Side-chain substitutions in a nanobody against ribosomal protein bS6

The target was bS6, a protein of the small ribosomal subunit, from an Anaerolineae bacterium. The site lay mostly on its beta strands, where aromatic and other hydrophobic side chains mingled with charged ones.

Target sequence: MNEYELMYIVHPEADKDGVTVVSEQLASWISEQGGEISKTNVWGRRKLAYAIKKQTEGTYVVVDLKLDGEALSEVERNVKLHEQVLRYMFIRKDN

Starting nanobody: QVQLVESGGGLAKPGGSLRLSCVATGTIYYILVMGWYRQAPGKDRELVAEITVFGDTNYADSVKGRFTISRDDAKNAVYLQMSDLKSEDTAVYYCNIEAVLSPSNPSRSYHYWGQGTRVTVSS

In silico complex, binder last:
Amino acid sequence: MNEYELMYIVHPEADKDGVTVVSEQLASWISEQGGEISKTNVWGRRKLAYAIKKQTEGTYVVVDLKLDGEALSEVERNVKLHEQVLRYMFIRKDN
Amino acid sequence: QVQLVESGGGLAKPGGSLRLSCVATGTIYYILVMGWYRQAPGKDRELVAEITVFGDTNYADSVKGRFTISRDDAKNAVYLQMSDLKSEDTAVYYCNIEAVLSPSNPSRSYHYWGQGTRVTVSS
């Protein structure tokens, strides 16, 4: 299993409960692929440097996870398609 | 604490190229945005280019197609490749970052500026 850090931004219409729903959906996708989350850090709502999908704010969330490299694409596909996720990136931490 | 070290400025002929570099030193958790601004004599400071942690870029209209911004997060560095230089590109170029310093207070970010590096384009 590889170690990753996932940063993503949740749409500002999502309140604290809405961010939790997105976080739980992400956890489900990772678990379905045999992965596990070691840490989730919700940074809170903050202004963006410039607009992303016409939004000037969003909630940053950073997740530390373990996942097989072969499974990453399926998790990424689900994150990419999620309506409430404005932007995301995966960083491989063990390199 | 956090310091920005700029390099790569100098004298160029019209049509020439220069590569600016800026390295952030100190304890940094994430750099959310890295960018270059410039200030010509008698003018206000203006954005030249910026690049986010996600790799999204924004360029001033006057430099599109001639300048390319990139970042190297392993080195906490940002670069500006300047090509097809023109006399109107003559200015002091400033590196700027927006950074989060600690995972324990990730909602707080800070802006840092470099000291500037002069670019002179003259025949």
């Amino acid at each position: 299993m590889n170690e990753y850090e996932l940063m993503y931004i949740v749409h500002p219409e999502a309140d604290k409960d809405g961010v939790t729903v997105v976080s739980e959906q992400l956890a489900s996708w990772i678990s379905e692929q045999g992965g596990e989350i070691s840490k989730t850090n919700v940074w809170g709502r903050r202004k963006l440097a410039y607009a992303i999908k016409k939004q000037t704010e969003g909630t940053y969330v950073v997740v530390d996870l373990k996942l097989d490299g072969e499974a990453l694409s399926e998790v990424e596909r689900n994150v990419k398609l999620h309506e409430q996720v404005l932007r995301y990136m995966f960083i491989r931490k063990d390199n | 604490q956090v310091q920005l070290v700029e390099s790569g400025g100098g004298l160029a002929k019209p049509g020439g190229s220069l590569r600016l570099s800026c390295v952030a030193t100190g304890t940094i958790y994430y750099i959310l945005v890295m960018g270059w601004y410039r200030q010509a004599p008698g003018k206000d400071r203006e954005l030249v280019a910026e690049i986010t942690v996600f790799g999204d870029t924004n360029y001033a209209d006057s430099v599109k197609g001639r300048f390319t911004i990139s970042r190297d997060d392993a080195k906490n560095a940002v670069y500006l490749q300047m090509s097809d230089l023109k006399s109107e590109d003559t200015a002091v170029y400033y590196c700027n970052i927006e950074a989060v310093l600690s995972p324990s207070n990730p909602s707080r970010s800070y802006h840092y500026w470099g000291q500037g590096t002069r670019v002179t384009v003259s025949s």

All structures and binding outcomes here were computer predictions, not measurements. Numbering runs sequentially along each chain rather than by an antibody scheme. Every substitution was in the nanobody, and each design was built on the running best.

The first design combined L32M in CDR1 with S107R in CDR3. L32 had rested against target W43, while S107 made hydrogen bonds involving the backbone with target W43 and R46. The pair was predicted to benefit binding and was kept. M32 additionally reached target Y60, and R107 lay against target W43 and G44 while bonding to the R45 backbone. Longer reach may have helped at either position.

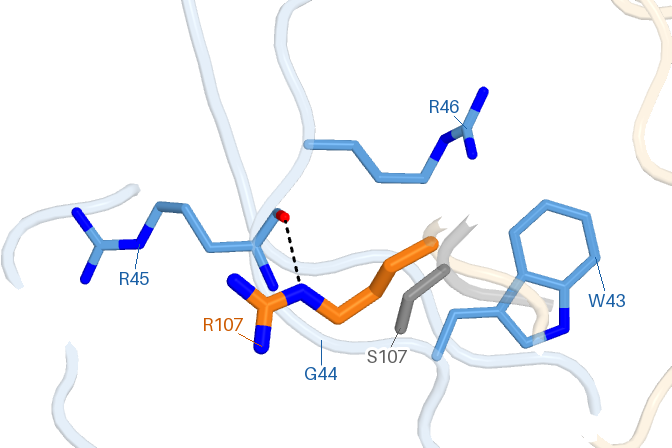
S107R beside target W43, G44, R45 and R46, with the old side chain gray, the new one orange and target residues blue. Only one of the repeated predictions is pictured each time, with dashes for its possible hydrogen bonds; some don't hold up in repeat predictions, and the text doesn't count them.

Next came V53I, F54G and D56W in CDR2. V53 had touched target M89, and F54 had nestled among target M7, I9, Y60, R87, Y88 and M89. D56 had hydrogen-bonded to target Y50 and formed a salt bridge with R87. Predicted affinity was far lower than for the running best, and no reliable binding mode emerged. Losing the ring, the charge or both probably contributed.

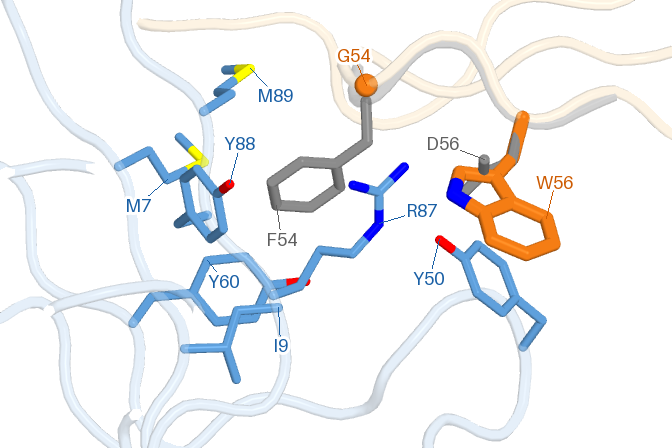
F54G and D56W overlaid on the earlier pose, near target M7, Y50, Y60 and R87.

V53W alone enlarged the valine that touched target M89. Set against the running best, its computed binding was superior, and it was carried forward. The tryptophan spanned target M7, M89 and I91. Covering more of this hydrophobic patch apparently outweighed the loss of binder P103's hydrogen bond to target N41 and binder R107's contact with target W43.

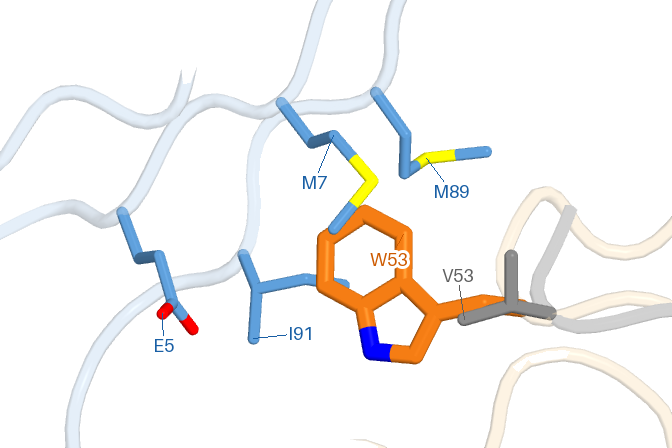
V53W with target E5, M7, M89 and I91.

Y29V, W53M and D56I together replaced a CDR1 tyrosine lying on target W43, the new tryptophan, and the aspartate paired with target R87. They were predicted to be highly detrimental. The nanobody could not be placed with confidence, plausibly because aromatic surface and a salt bridge disappeared at once.

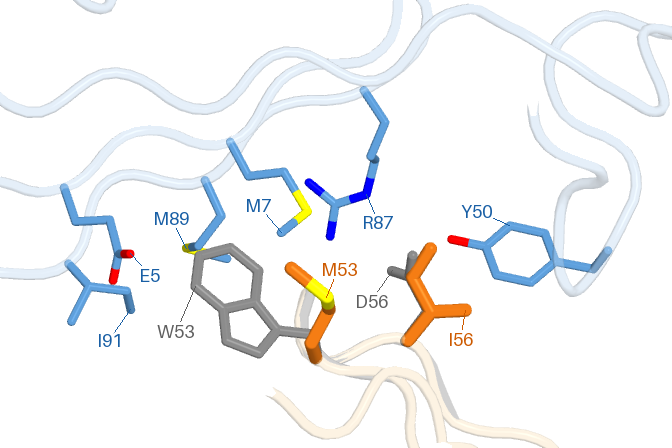
D56I and W53M overlaid on the earlier pose, near target M7, Y50, R87 and M89.

R107G removed the CDR3 side chain that bonded to the backbone of target R45. Modelled affinity fell far below that of the running best, with no dependable complex. Glycine cannot supply that side-chain bond and may also have loosened the loop.

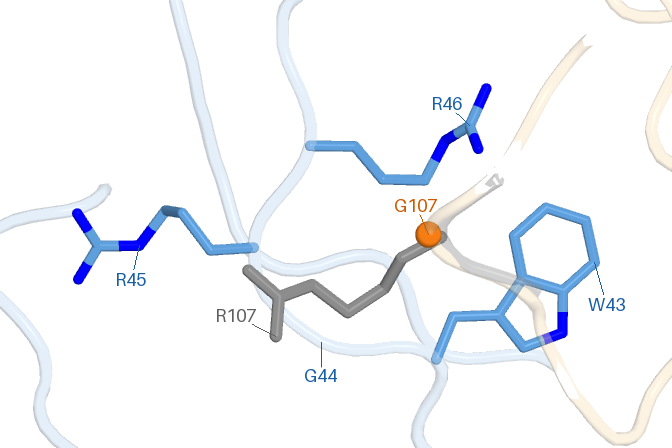
R107G overlaid on the earlier pose, beside target W43 through R46.

Y29W was then combined with E50M and N58R in CDR2. Y29 had leaned on target W43, whereas E50 and N58 had no consistent partner. Predicted binding was superior to that of the running best, so all three stayed. W29 remained on target W43, M50 grazed target A49, and R58 met target Y50. The broader ring or the added CDR2 contacts could have been responsible.

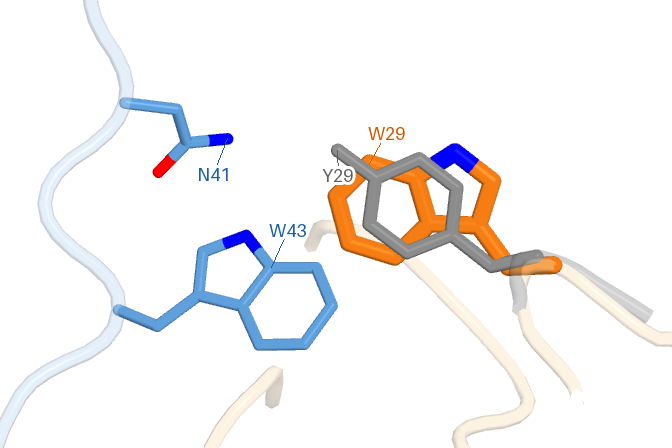
Y29W with target N41 and W43.

R107F put a phenyl ring in place of the arginine that lay on target G44 and bonded to the R45 backbone. It was predicted to harm binding severely, and no trustworthy pose resulted. Bulk alone seemed a poor replacement for a hydrogen-bond donor.

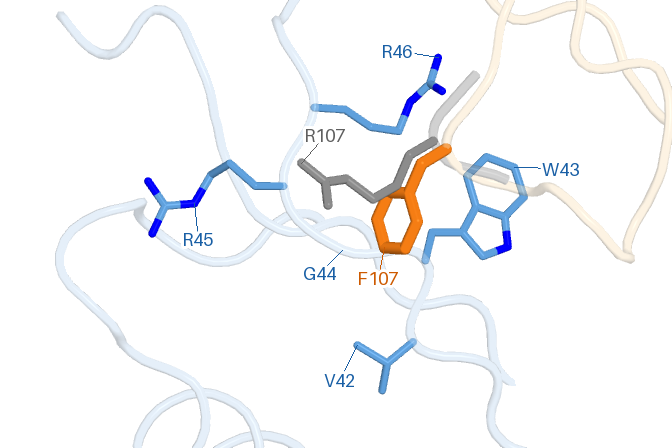
R107F overlaid on the earlier pose, beside target V42 through R46.

Another design changed the same arginine with R107Y and added T52V, at a CDR2 threonine touching target Y50. Its computed affinity was much lower than the running best's. V52 still met target Y50, while Y107 lay on target W43 and G44 and bonded to the backbone of V42 instead of R45. Binder W53 shifted its contacts, and binder F54 lost target M7 and I9, suggesting a disturbance that spread to the hydrophobic patch.

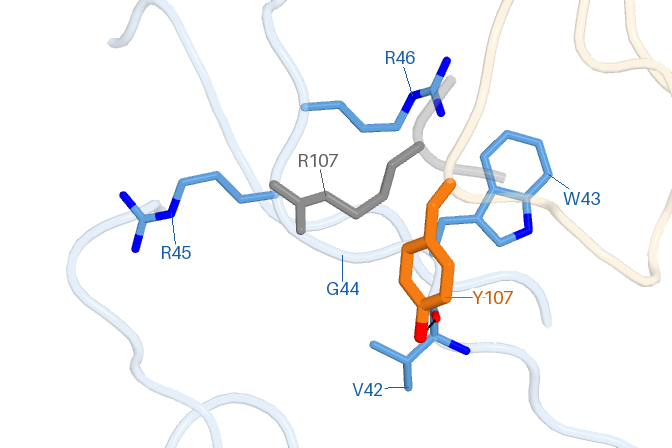
R107Y with target V42 through R46.

Y30F and F54L altered aromatics in CDR1 and CDR2. Y30 had hydrogen-bonded to target E5 and pressed against M7 and W43, while F54 filled the patch around target I9 and Y60. Against the running best, modelled binding was greatly inferior, without a credible pose. Either the missing hydroxyl or the missing ring could have explained it.

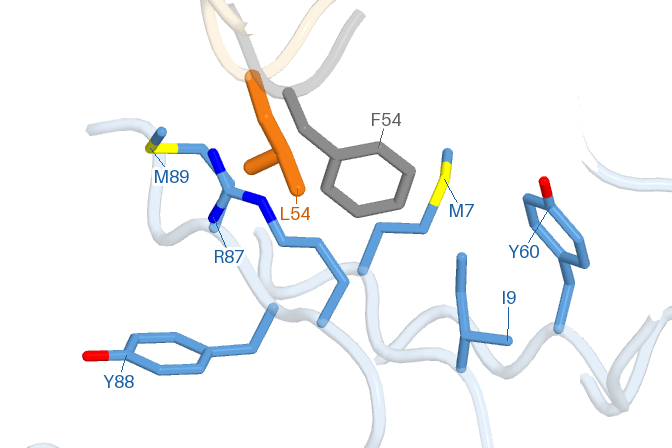
F54L overlaid on the earlier pose, among target M7, I9, Y60 and R87 through M89.

V33I in CDR1 came with G55R in CDR2. V33 had only brushed target A49, and G55 had no stable contact. The pair was predicted to improve binding and joined the running best. I33 sat more fully on target A49 and R55 lay against target M89, although binder T52 and R58 lost contact with target Y50. Both new side chains offered more surface for packing, which may have accounted for the gain.

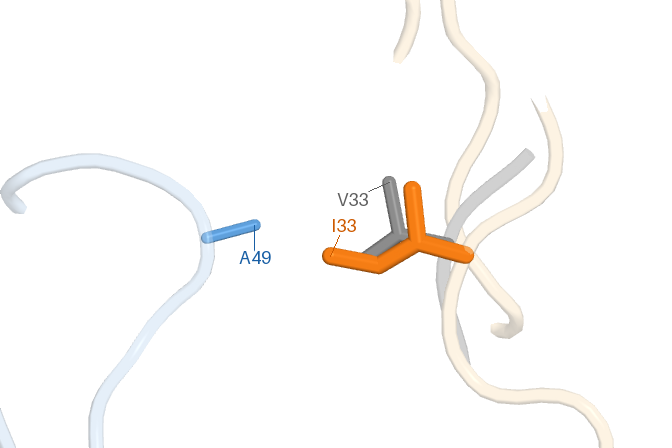
V33I with target A49.

Y30R, M32L and S109T followed. Y30 had bonded to target E5, M32 had touched target M7, W43 and Y60, and S109 in CDR3 had bonded to target R46. Expected affinity was far lower, and the placement was too uncertain to read contacts from. Arginine might in principle pair with target E5, but any such benefit was apparently outweighed.

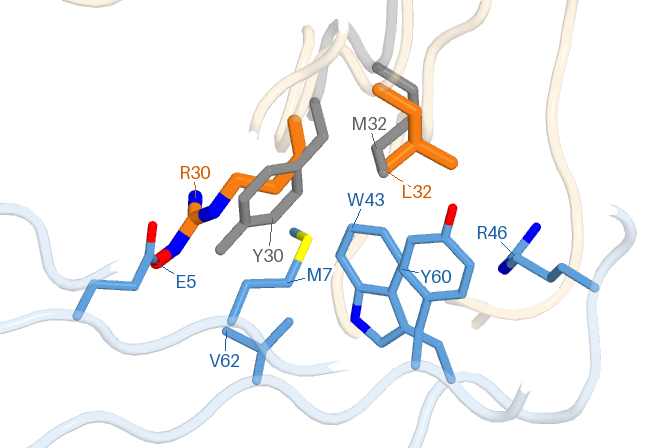
Y30R and M32L with target E5, M7, W43 and Y60.

W29Y, D56E and P106R touched all three loops. W29 and P106 had both rested on target W43, and D56 had held target Y50 and R87. Computed binding was far inferior to that of the running best. Y29 only skimmed target N41 and W43, and binder F54 lost its backbone bond to target R87. Yet E56 kept the salt bridge and R106 gained a bond to target N41, so the contacts did not fully explain the drop. Losing proline's rigidity may have mattered.

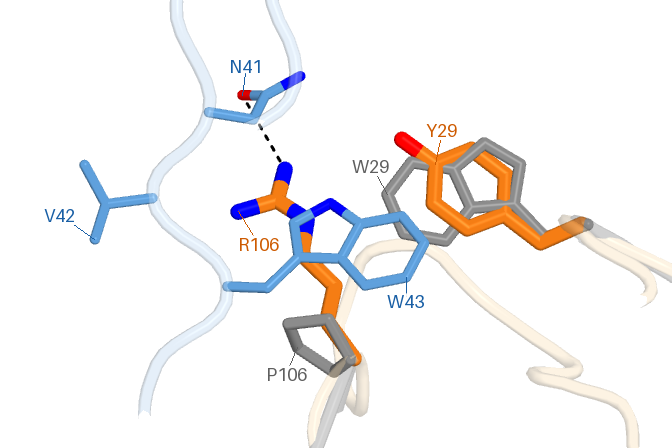
P106R and W29Y with target N41, V42 and W43.

W53I and R58N replaced the tryptophan covering target E5, M7, M89 and I91, and an arginine by then without a regular partner. The combination was predicted to be detrimental. I53 retained only target M7 and M89, binder R55 lost target M89, and N58 made no lasting contact. Reduced coverage at position 53 was the likelier cause, consistent with the earlier V53W result.

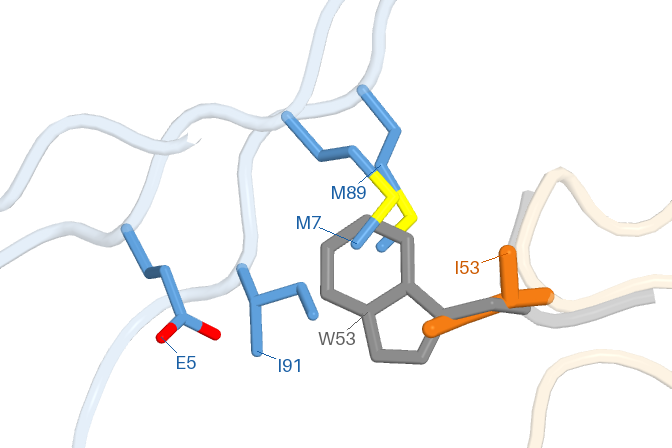
W53I with target E5, M7, M89 and I91.

F54L was then tried alone, changing the ring seated among target M7, I9, Y60, R87 and Y88. Predicted affinity was much lower than for the running best, with no convincing complex. Hydrophobicity seemed insufficient here without phenylalanine's size and flat shape.

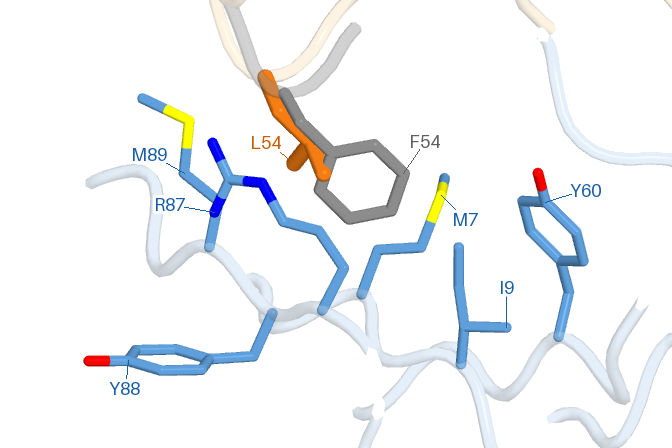
F54L overlaid on the earlier pose, near target M7, I9, Y60 and Y88.

Y30F, V100L and S109T changed the tyrosine bonded to target E5, a CDR3 valine lightly touching target W43 and R46, and the serine bonded to target R46. Set against the running best, modelled binding was far poorer, and no pose could be trusted. The lost tyrosine hydroxyl was a suspect, though the CDR3 changes could also have hurt.

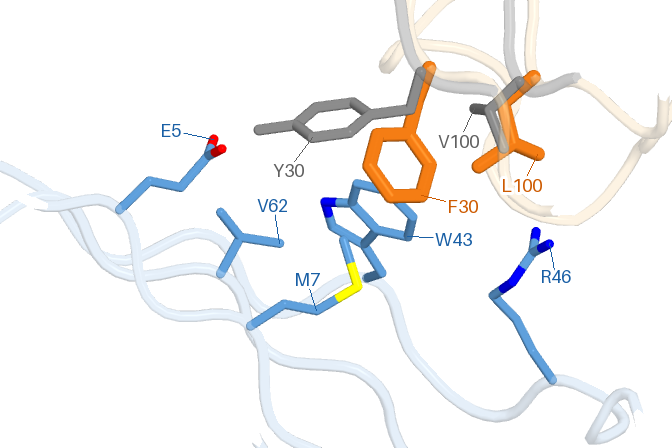
Y30F and V100L overlaid on the earlier pose, near target E5, M7, W43 and R46.

F54H offered a different ring to the patch around target M7, I9 and Y60. It was predicted to be very damaging and left the binding mode unresolved. Histidine is flat but smaller and more polar, so together with F54L this suggested a need for both aromatic shape and nonpolar character.

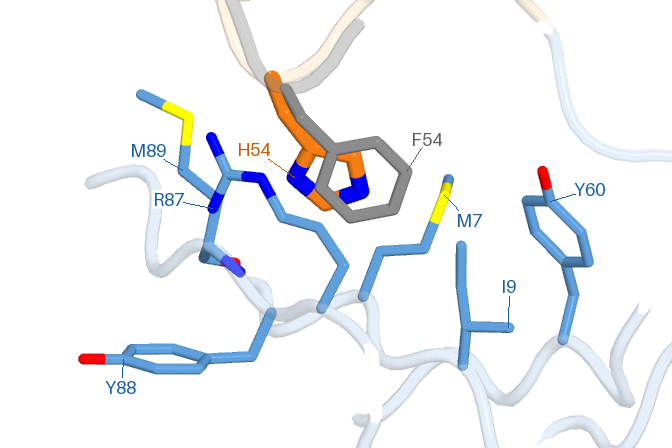
F54H overlaid on the earlier pose, near target M7, I9, Y60 and Y88.

Y30F was also paired with S109Y, altering the hydrogen-bond partners of target E5 and R46. Computed affinity dropped far below the running best's, again without a reliable structure. Every design containing Y30F had fared badly, but none isolated it, and a bulky residue at 109 might itself have crowded the interface.

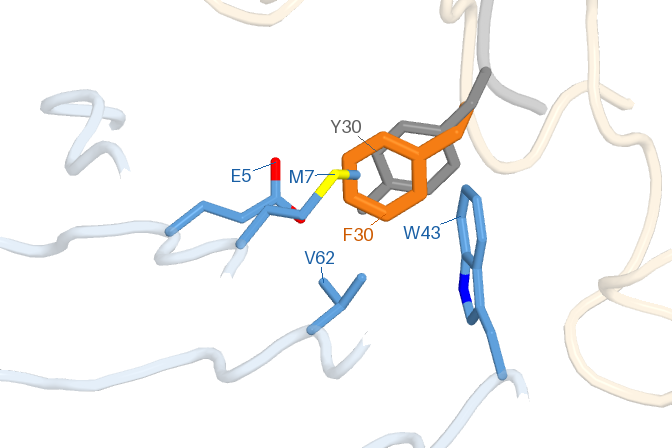
Y30F with target E5, M7, W43 and V62.

W29Y, D56T and R107K changed the residues engaging, respectively, target W43, target Y50 and R87, and target G44 through R46. Predicted binding was inferior to that of the running best. Y29 stayed on target W43 and bonded to N41. T56 hydrogen-bonded to target Y50 and R87 without a salt bridge, and K107 kept only its backbone bond to target R46. Contacts gained elsewhere, including binder Y30 with target V62, seemingly could not make up the difference.

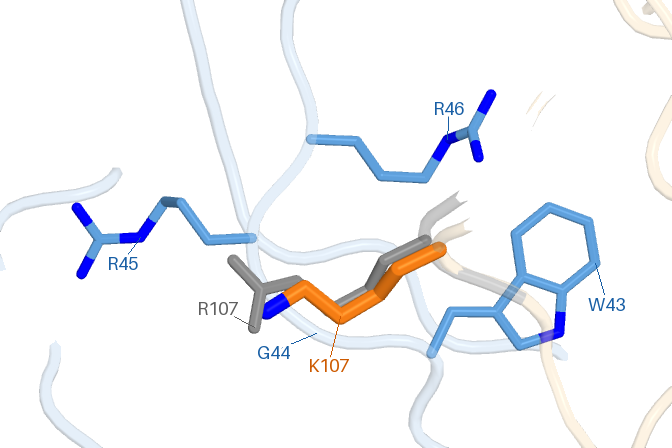
R107K with target W43 through R46.

Y30S shortened the tyrosine that bonded to target E5 and lay against M7 and W43. It was predicted to be strongly detrimental, and no well-defined complex formed in the model. Serine retained a hydroxyl but probably could not reach target E5 or replace the ring's packing.

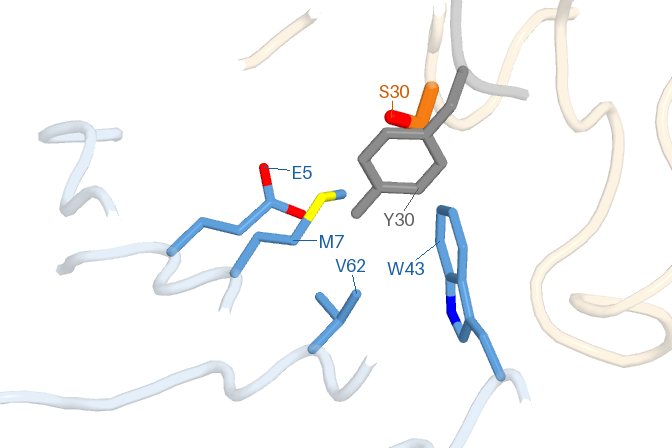
Y30S with target E5, M7, W43 and V62.

The best design overall was the one completed by V33I and G55R, which also carried Y29W, L32M, E50M, V53W, N58R and S107R. It was predicted to bind far better than the starting nanobody, with a confidently modelled interface.

Final sequence: QVQLVESGGGLAKPGGSLRLSCVATGTIWYIMIMGWYRQAPGKDRELVAMITWFRDTRYADSVKGRFTISRDDAKNAVYLQMSDLKSEDTAVYYCNIEAVLSPSNPRRSYHYWGQGTRVTVSS

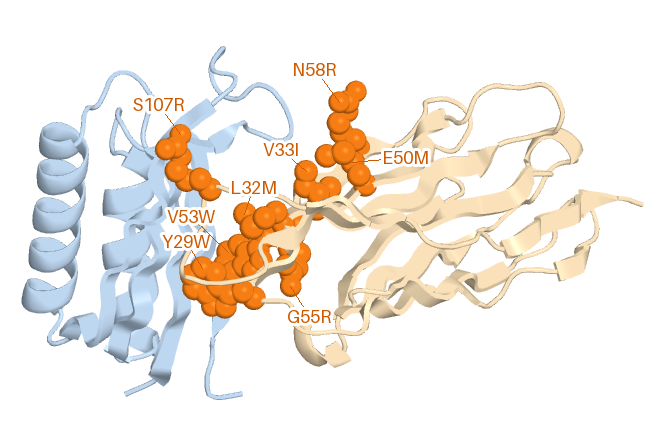
The whole final complex, with the target pale blue, the binder pale orange and side chains that differ from the start as orange spheres.

The predictions favored large aromatics in CDR2 over the target's hydrophobic strands: tryptophan at 53 across target M7, M89 and I91, and phenylalanine at 54 against target I9, Y60 and their neighbors. They also favored tyrosine at 30, combining ring packing with a bond to target E5, and arginine at 107, reaching the backbone of target R45. These preferences had the clearest support, because each position was tested by a single substitution.

Evidence for the rest came from combined changes or contacts alone. Binder W29, M32 and P106 surrounded target W43, while binder I33 and R55 added packing on target A49 and M89. Acidic residues met the target's arginines, with binder D56 pairing with target R87, and binder E98, never varied, joining S109 at target R46.

The predictions argued against shrinking the aromatics at 30, 53 and 54, making 54 polar, or putting glycine or an aromatic ring at 107. Less certainly, they disfavored removing the hydroxyl at 30, the charge at 56 or the proline at 106.